# Binding changes in a minibinder against a bacterial DUF2255 family protein

The target is a bacterial DUF2255 family protein.

Target sequence: MAEWTTAELADVGQADELRVASSRADGSLRPFVTIWVVRAGDDLYIRSAYGPENGWFRRALASGQGRIRAGGVEKDVTFEQVGAEVADAVDAAYHAKYDRYGPRIVNTVVGAGQELTTIRLLPREA

Starting binder: MTLSELAEKVLEIMMEELPDIDYTEEYIEEFLEAFKITVRDAFEEEGLTLAEAVKDAIQDENQANPNPEGVERVFNRVKEEQGLNDDIDNN

Predicted structure:
Amino acid sequence: MAEWTTAELADVGQADELRVASSRADGSLRPFVTIWVVRAGDDLYIRSAYGPENGWFRRALASGQGRIRAGGVEKDVTFEQVGAEVADAVDAAYHAKYDRYGPRIVNTVVGAGQELTTIRLLPREA
Amino acid sequence: MTLSELAEKVLEIMMEELPDIDYTEEYIEEFLEAFKITVRDAFEEEGLTLAEAVKDAIQDENQANPNPEGVERVFNRVKEEQGLNDDIDNN
């Protein structure tokens, strides 16, 4: 099981934004998209603010692989769709990190239905 | 209309509807390139309509400060002004 180091969890989890790109079949990267990111426990999670039909989200799950840049960390990742088992913890992490933007904005990534848009980032070894 | 011309029109509308974004030279360059690639991929590889592909690209560029209402205004203006009907061609 690939694991994030303690330093990676701290650096990425504290970063306000994360850039994510999914891989094409030939291994090249699609364009990076700037999104939010949260740490919950020893894991990192991302969500789509525009639902599960949103383009970057669909492409990430379809390829299952990509790359992230956040907090000075740049790493190849596997995208794992996760559901209800982590939803409450991920909701709490988004609230803790982003409530300062107000409920209208934060509600795009928390609450009912957001388990459909949750990806756990798994670090990949080269 | 080329994808480059469409990207420029979308950006122009975004500047009007989403003025809080910081439109630096770097942002503009990345947007124009990423928009074209994203629309082409959605249209050619995923079989989406042009309107669907454009909405995808606008949403992708607005994830880190989400504004569903603002994005909807941009998309609706692009559709109306540039003729992005669900039919690809206005035959």

All structures and binding effects described here are predictions, and none comes from measurement.

## Helix 2 and the loop after helix 3

The first mutant carries N65G, at a binder loop residue that only grazes the target's I105. Given this change, the model expects improved binding, and the mutant becomes the current lead. G65 lightly touches target W36 and I105, while binder P66 trades target I105 for Y50. Glycine may let the loop settle more comfortably.

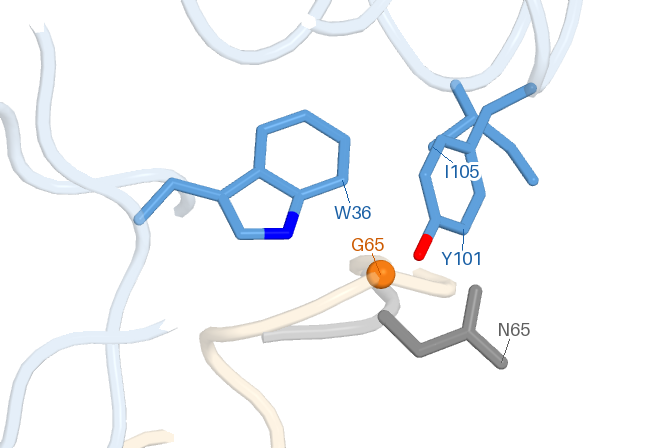
N65G beside target W36, Y101 and I105, with the old side chain gray, the new one orange and target residues blue. Throughout, dashed lines are the polar contacts of just the one model drawn; the text follows the consensus of the predictions, so the two can differ.

The next mutant combines E30D, T38D, E46K and N67W. Binder E30 forms a salt bridge with target R19, T38 sits at the interface's edge, E46 pairs with R58 and R59, and N67's backbone hydrogen-bonds to Y50. This binder is predicted to bind far more weakly than the current lead. D30 keeps its bridge, D38 gains one to target R59, and W67 exchanges the Y50 bond for packing on I105. K46, however, puts positive charge beside target R58, a plausible source of repulsion.

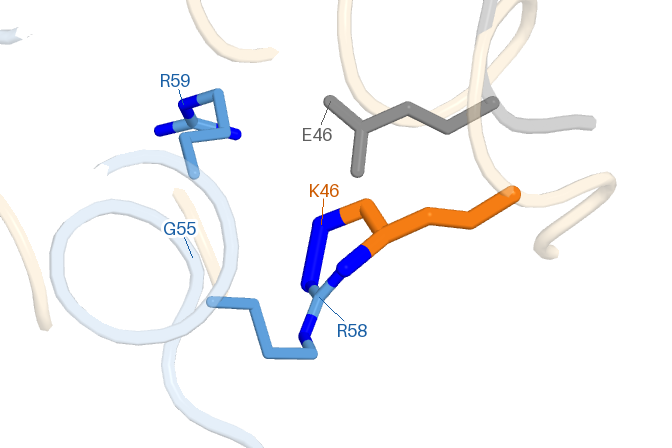
E46K with target G55, R58 and R59.

E45N, E46M, Q59N and A64M alter binder residues that respectively pair with target R24 and R30, pair with R58 and R59, hydrogen-bond to N54, and pack on E17, T34 and I35. If they are made, binding is likely to be much poorer. M64 reaches target W36, but N59 loses the hydrogen bond, and neither N45 nor M46 can form salt bridges. Added packing apparently cannot replace that charge pairing.

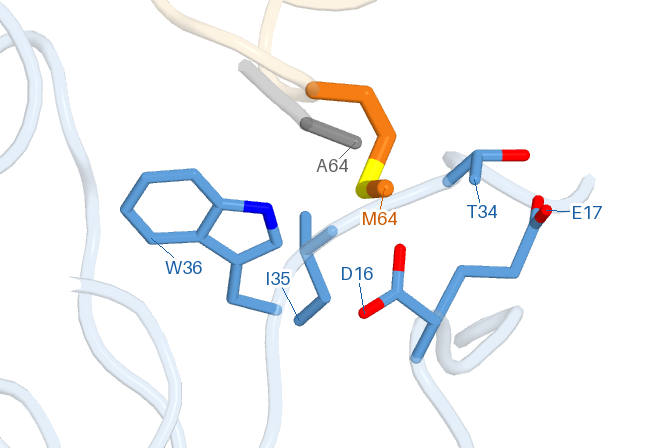
A64M with target D16, E17, T34, I35 and W36.

E30L, E45K, E46K and D60E replace the binder's arginine-paired glutamates and lengthen D60, which packs on target V33, hydrogen-bonds to N54 and the W56 backbone, and pairs with R59. This variant is a far weaker predicted binder than the current lead. Its placement is too uncertain to read contacts from, though lysines facing an arginine-rich surface are a likely liability.

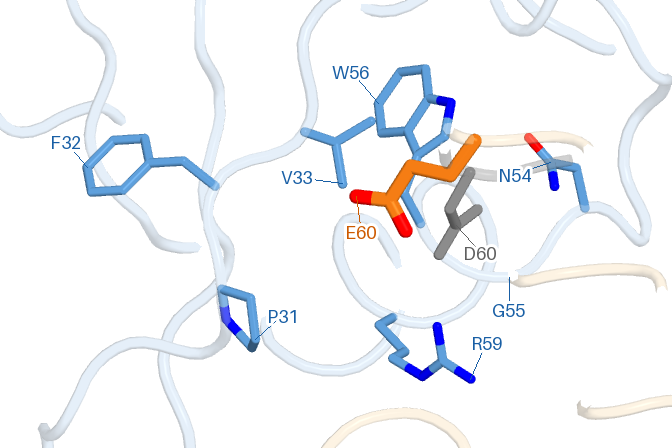
D60E, laid onto the earlier design's pose, with target P31, F32, V33, N54, G55, W56 and R59.

## Proline contacts and helix 3

A42E and L48W change binder residues that brush target R59 and R58. They come with P66Y, replacing a proline packed on target W36, A49, Y50 and T108, and N67Q, at the backbone link to Y50. Given these changes, the model expects diminished binding. E42 pairs with both arginines, W48 packs on R58, and Y66 turns toward target E17 and Y101. Yet the position 67 link disappears, and binder D56 and D60 lose their bridges to R59, so the new contacts may merely displace better ones.

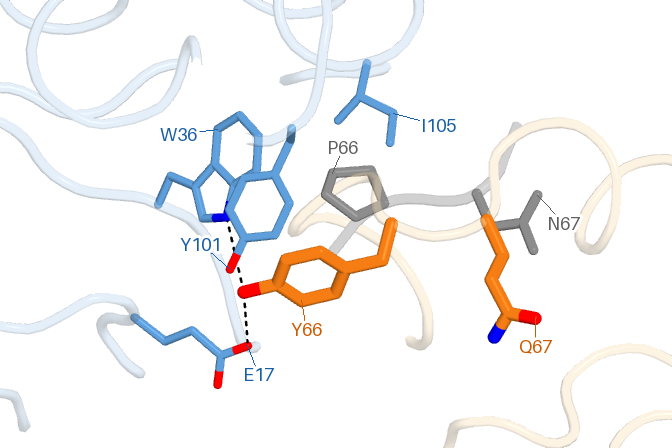
P66Y and N67Q with target E17, W36, Y101 and I105, the old binder laid onto the new pose.

Another mutant joins A34D, E46Q, P66E and P68E. Binder A34 rests on target P31, E46 pairs with R58 and R59, and both prolines pack on Y50 and T108. It is computed to bind far more weakly than the current lead. D34 still meets P31, but Q46 loses the salt bridges, E66 makes no stable contact, and E68 retains only Y50. Glutamate probably lacks the compact, nonpolar shape that this patch suits.

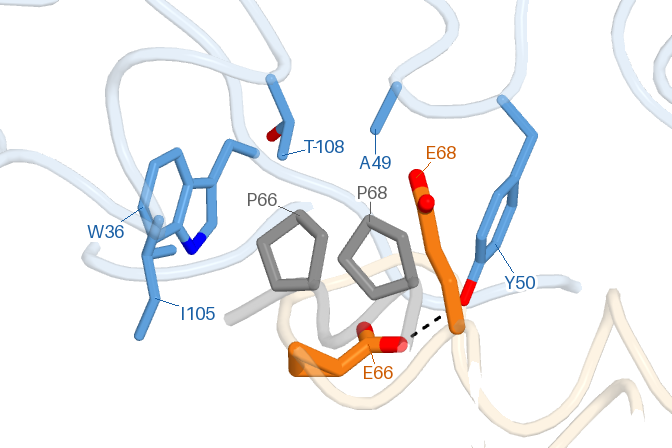
P66E and P68E with target W36, A49, Y50, I105 and T108.

E45Q, D60H, P68E and E69S affect the binder's bridges to target R24 and R30, its polar network around N54, its packing on Y50 and T108, and a glancing contact with R104. With them, binding is likely to be poorer. Q45 and S69 disengage, and E68 loses T108. H60 shifts toward target P31 and bonds to its backbone, which seems a poor exchange for the aspartate's network.

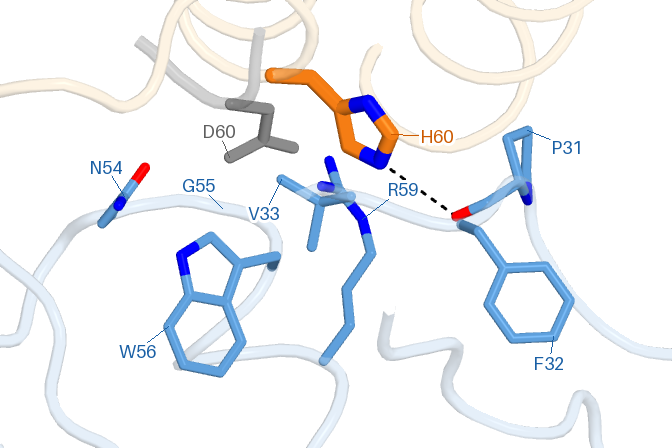
D60H with target P31, F32, V33, N54, G55, W56 and R59.

L48E, D60I, P66T and P68W change a binder leucine near target R58, the aspartate bonded to N54, and both prolines on Y50. The resulting variant is a much weaker predicted binder. E48 gains bridges to target R58 and R59, but I60 keeps only V33, T66 leaves Y50, and W68 loses T108. An extra acid evidently does not offset the other changes.

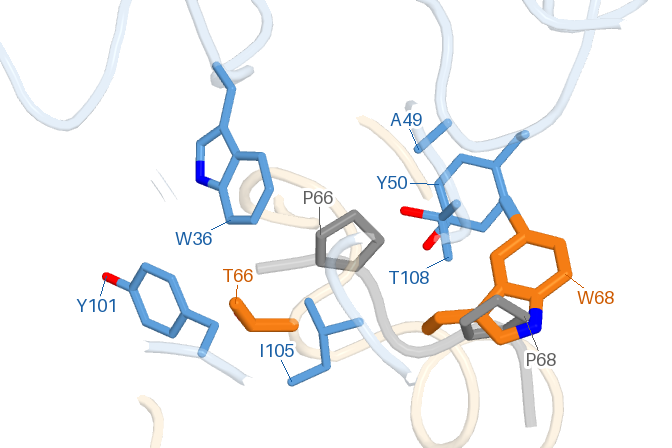
P66T and P68W with target W36, A49, Y50, Y101, I105 and T108.

## Around target P31 and Y50

A34M alone enlarges the binder residue resting on target P31. Given this change, the model expects diminished binding. M34 packs on the same proline and gains no new partner. The contacts do not explain the decline, although space may be limited here.

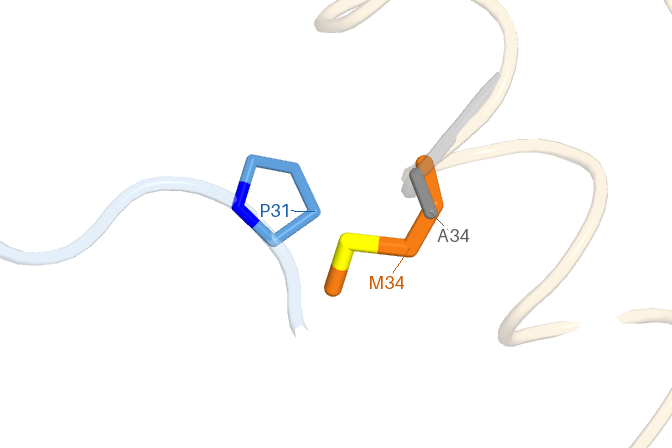
A34M with target P31.

E30N, N62M, Q63E and P66R come together. Binder E30 pairs with target R19, N62's backbone bonds to Y50, Q63 hydrogen-bonds to A49, N54 and W56, and P66 packs between W36 and Y50. This mutant is predicted to bind far more weakly than the current lead. M62 and E63 preserve those bonds, but N30 loses its bridge and R66 leaves target A49, Y50 and T108. Those losses may contribute, as may the cost of enclosing a charge at position 63.

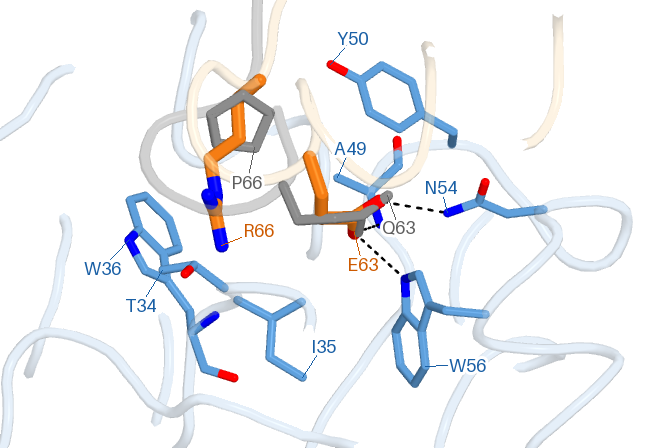
Q63E and P66R with target T34, I35, W36, A49, Y50, N54 and W56.

A34K, E46D, A64E and N67D replace binder residues that touch, in turn, target P31, the R58 and R59 pair, the stretch around E17 and T34, and Y50. If they are made, binding is likely to be poorer. K34 adds a bond to the target's F32 backbone, but the shorter D46 reaches only R59, and D67 scarcely meets Y50. E64 approaches target E17, where like charges probably repel.

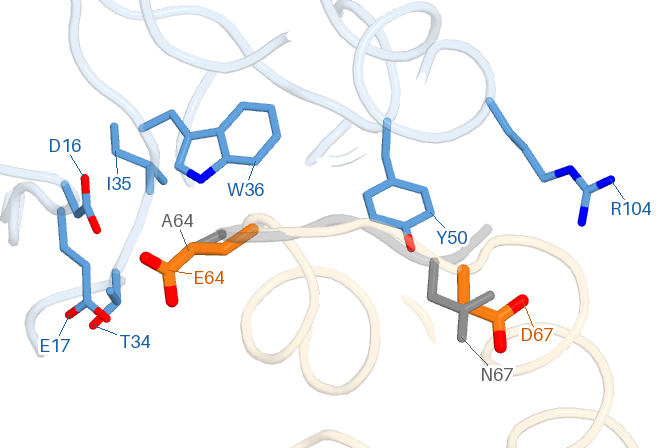
A64E and N67D with target D16, E17, T34, I35, W36, Y50 and R104.

N62E alone changes a binder residue whose backbone bonds to target Y50. This variant is a weaker predicted binder than the current lead. The bond persists and E62 adds packing on Y50, so the contacts offer no explanation.

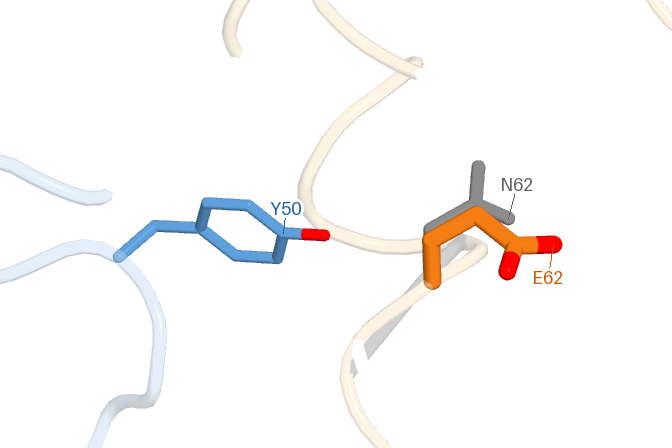
N62E with target Y50.

A34L, E45Q, D60L and E69A alter the binder's contacts with target P31, with R24 and R30, with N54, W56 and R59, and with R104. Given these changes, the model expects greatly diminished binding. L34 stays on P31, while Q45 and A69 disengage. L60 packs on target V33 and W56 but loses every polar interaction, suggesting that this site needs more than a nonpolar filling.

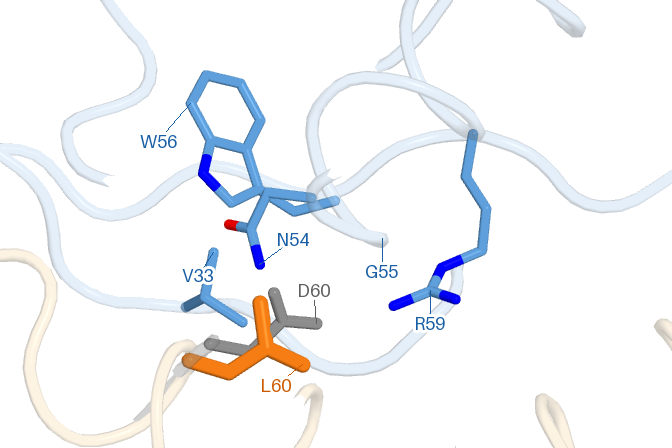
D60L with target V33, N54, G55, W56 and R59.

## Helix 3 and the adjoining loop

E44R, A51E, I58L and E61R all change binder residues without stable target contact. This mutant is predicted to bind more strongly and becomes the current lead, carrying these changes forward with N65G. Only R61 reaches the target, hydrogen-bonding to the F32 backbone. Binder P66 regains target I105, while Q59 loses its N54 bond and V71 leaves Y50. The new backbone bond may help, but so may effects within the binder's helices, and no change is tested alone.

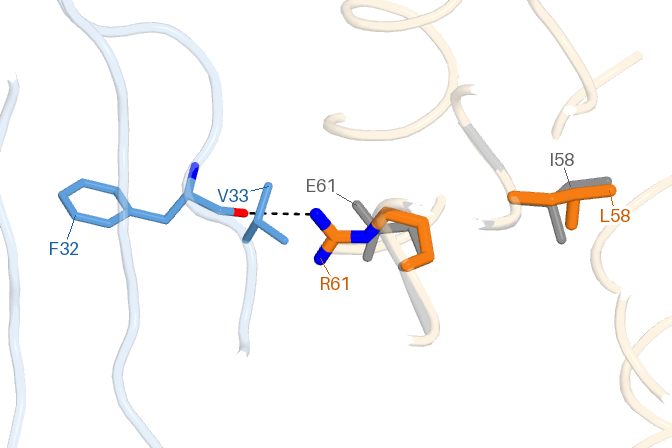
E61R and I58L with target F32 and V33.

N67E changes a binder residue that now only skims target Y50 and R104. If it is made, binding is likely to be comparable, and the current lead stays. E67 packs on target I105, and binder A64 and V71 gain packing, while N62 and Q63 lose contacts with Y50. These shifts appear to cancel.

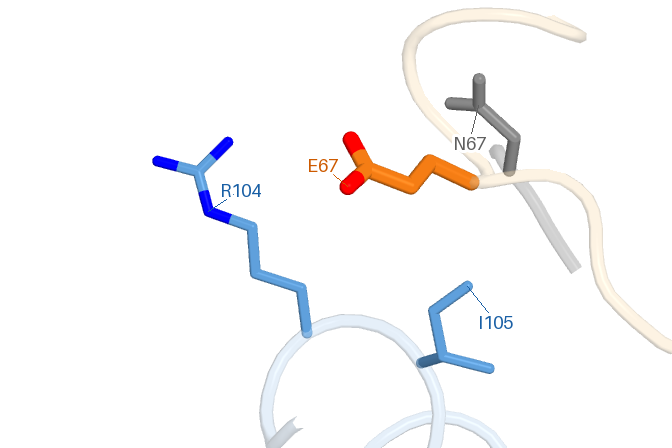
N67E with target R104 and I105.

Q63H, A64H, N67L and P68L alter the binder glutamine bonded to target A49, N54 and W56, the alanine against E17, T34 and I35, and the residues beside Y50. This variant is a weaker predicted binder than the current lead. H63 retains the hydrogen bonds and both leucines stay near Y50, but H64 trades its packing for a bond to E17. Binder D60 and N62 also lose hydrogen bonds, perhaps because bulkier rings displace the loop.

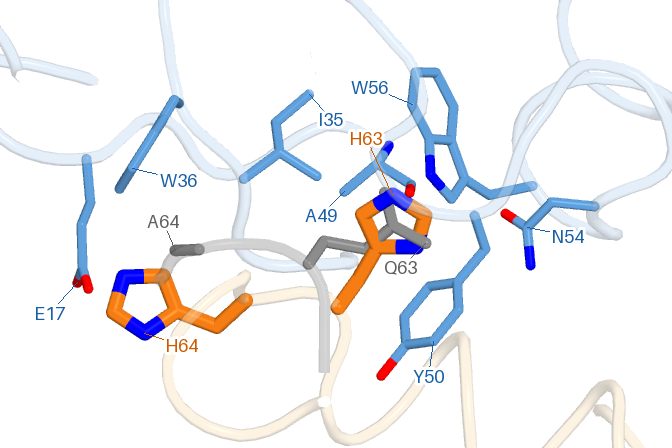
Q63H and A64H with target E17, I35, W36, A49, Y50, N54 and W56.

## What the target wants from a binder

The best design carries E44R, A51E, I58L, E61R and N65G. It is predicted to bind far better than the starting binder, with a confidently modelled interface.

Final binder: MTLSELAEKVLEIMMEELPDIDYTEEYIEEFLEAFKITVRDAFREEGLTLEEAVKDALQDRNQAGPNPEGVERVFNRVKEEQGLNDDIDNN

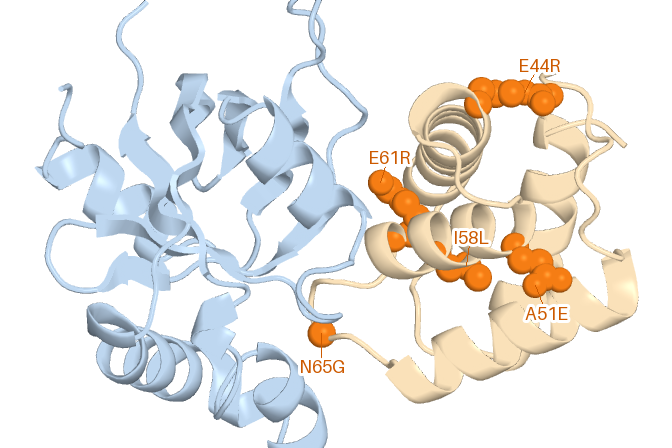
The final complex, with the target pale blue, the binder pale orange and side chains that differ from the start as orange spheres.

The predictions favor acids opposite the target's arginines: binder E30 for R19, D41 and E45 around R24 and R30, and E46 and D56 for R58 and R59. At binder position 60 they favor aspartate, which combines a bridge to target R59 with hydrogen bonds to N54 and W56. Beside it, binder R61 reaches the target's F32 backbone, and Q63 supplies neutral hydrogen bonding while packing on I35, Y50 and W56.

Elsewhere the predictions favor compact binder residues: A34 against target P31, A64 against T34 and I35, glycine at 65, and P66 and P68 against Y50 and T108. Binder position 62 prefers asparagine to glutamate, whereas 67 tolerates either.

They disfavor neutralizing or reversing the acids, enlarging the alanines, replacing the prolines and placing negative charge beside target E17. Most of these cautions rest on combined changes, so they are less certain than the isolated comparisons at binder positions 34, 62, 65 and 67.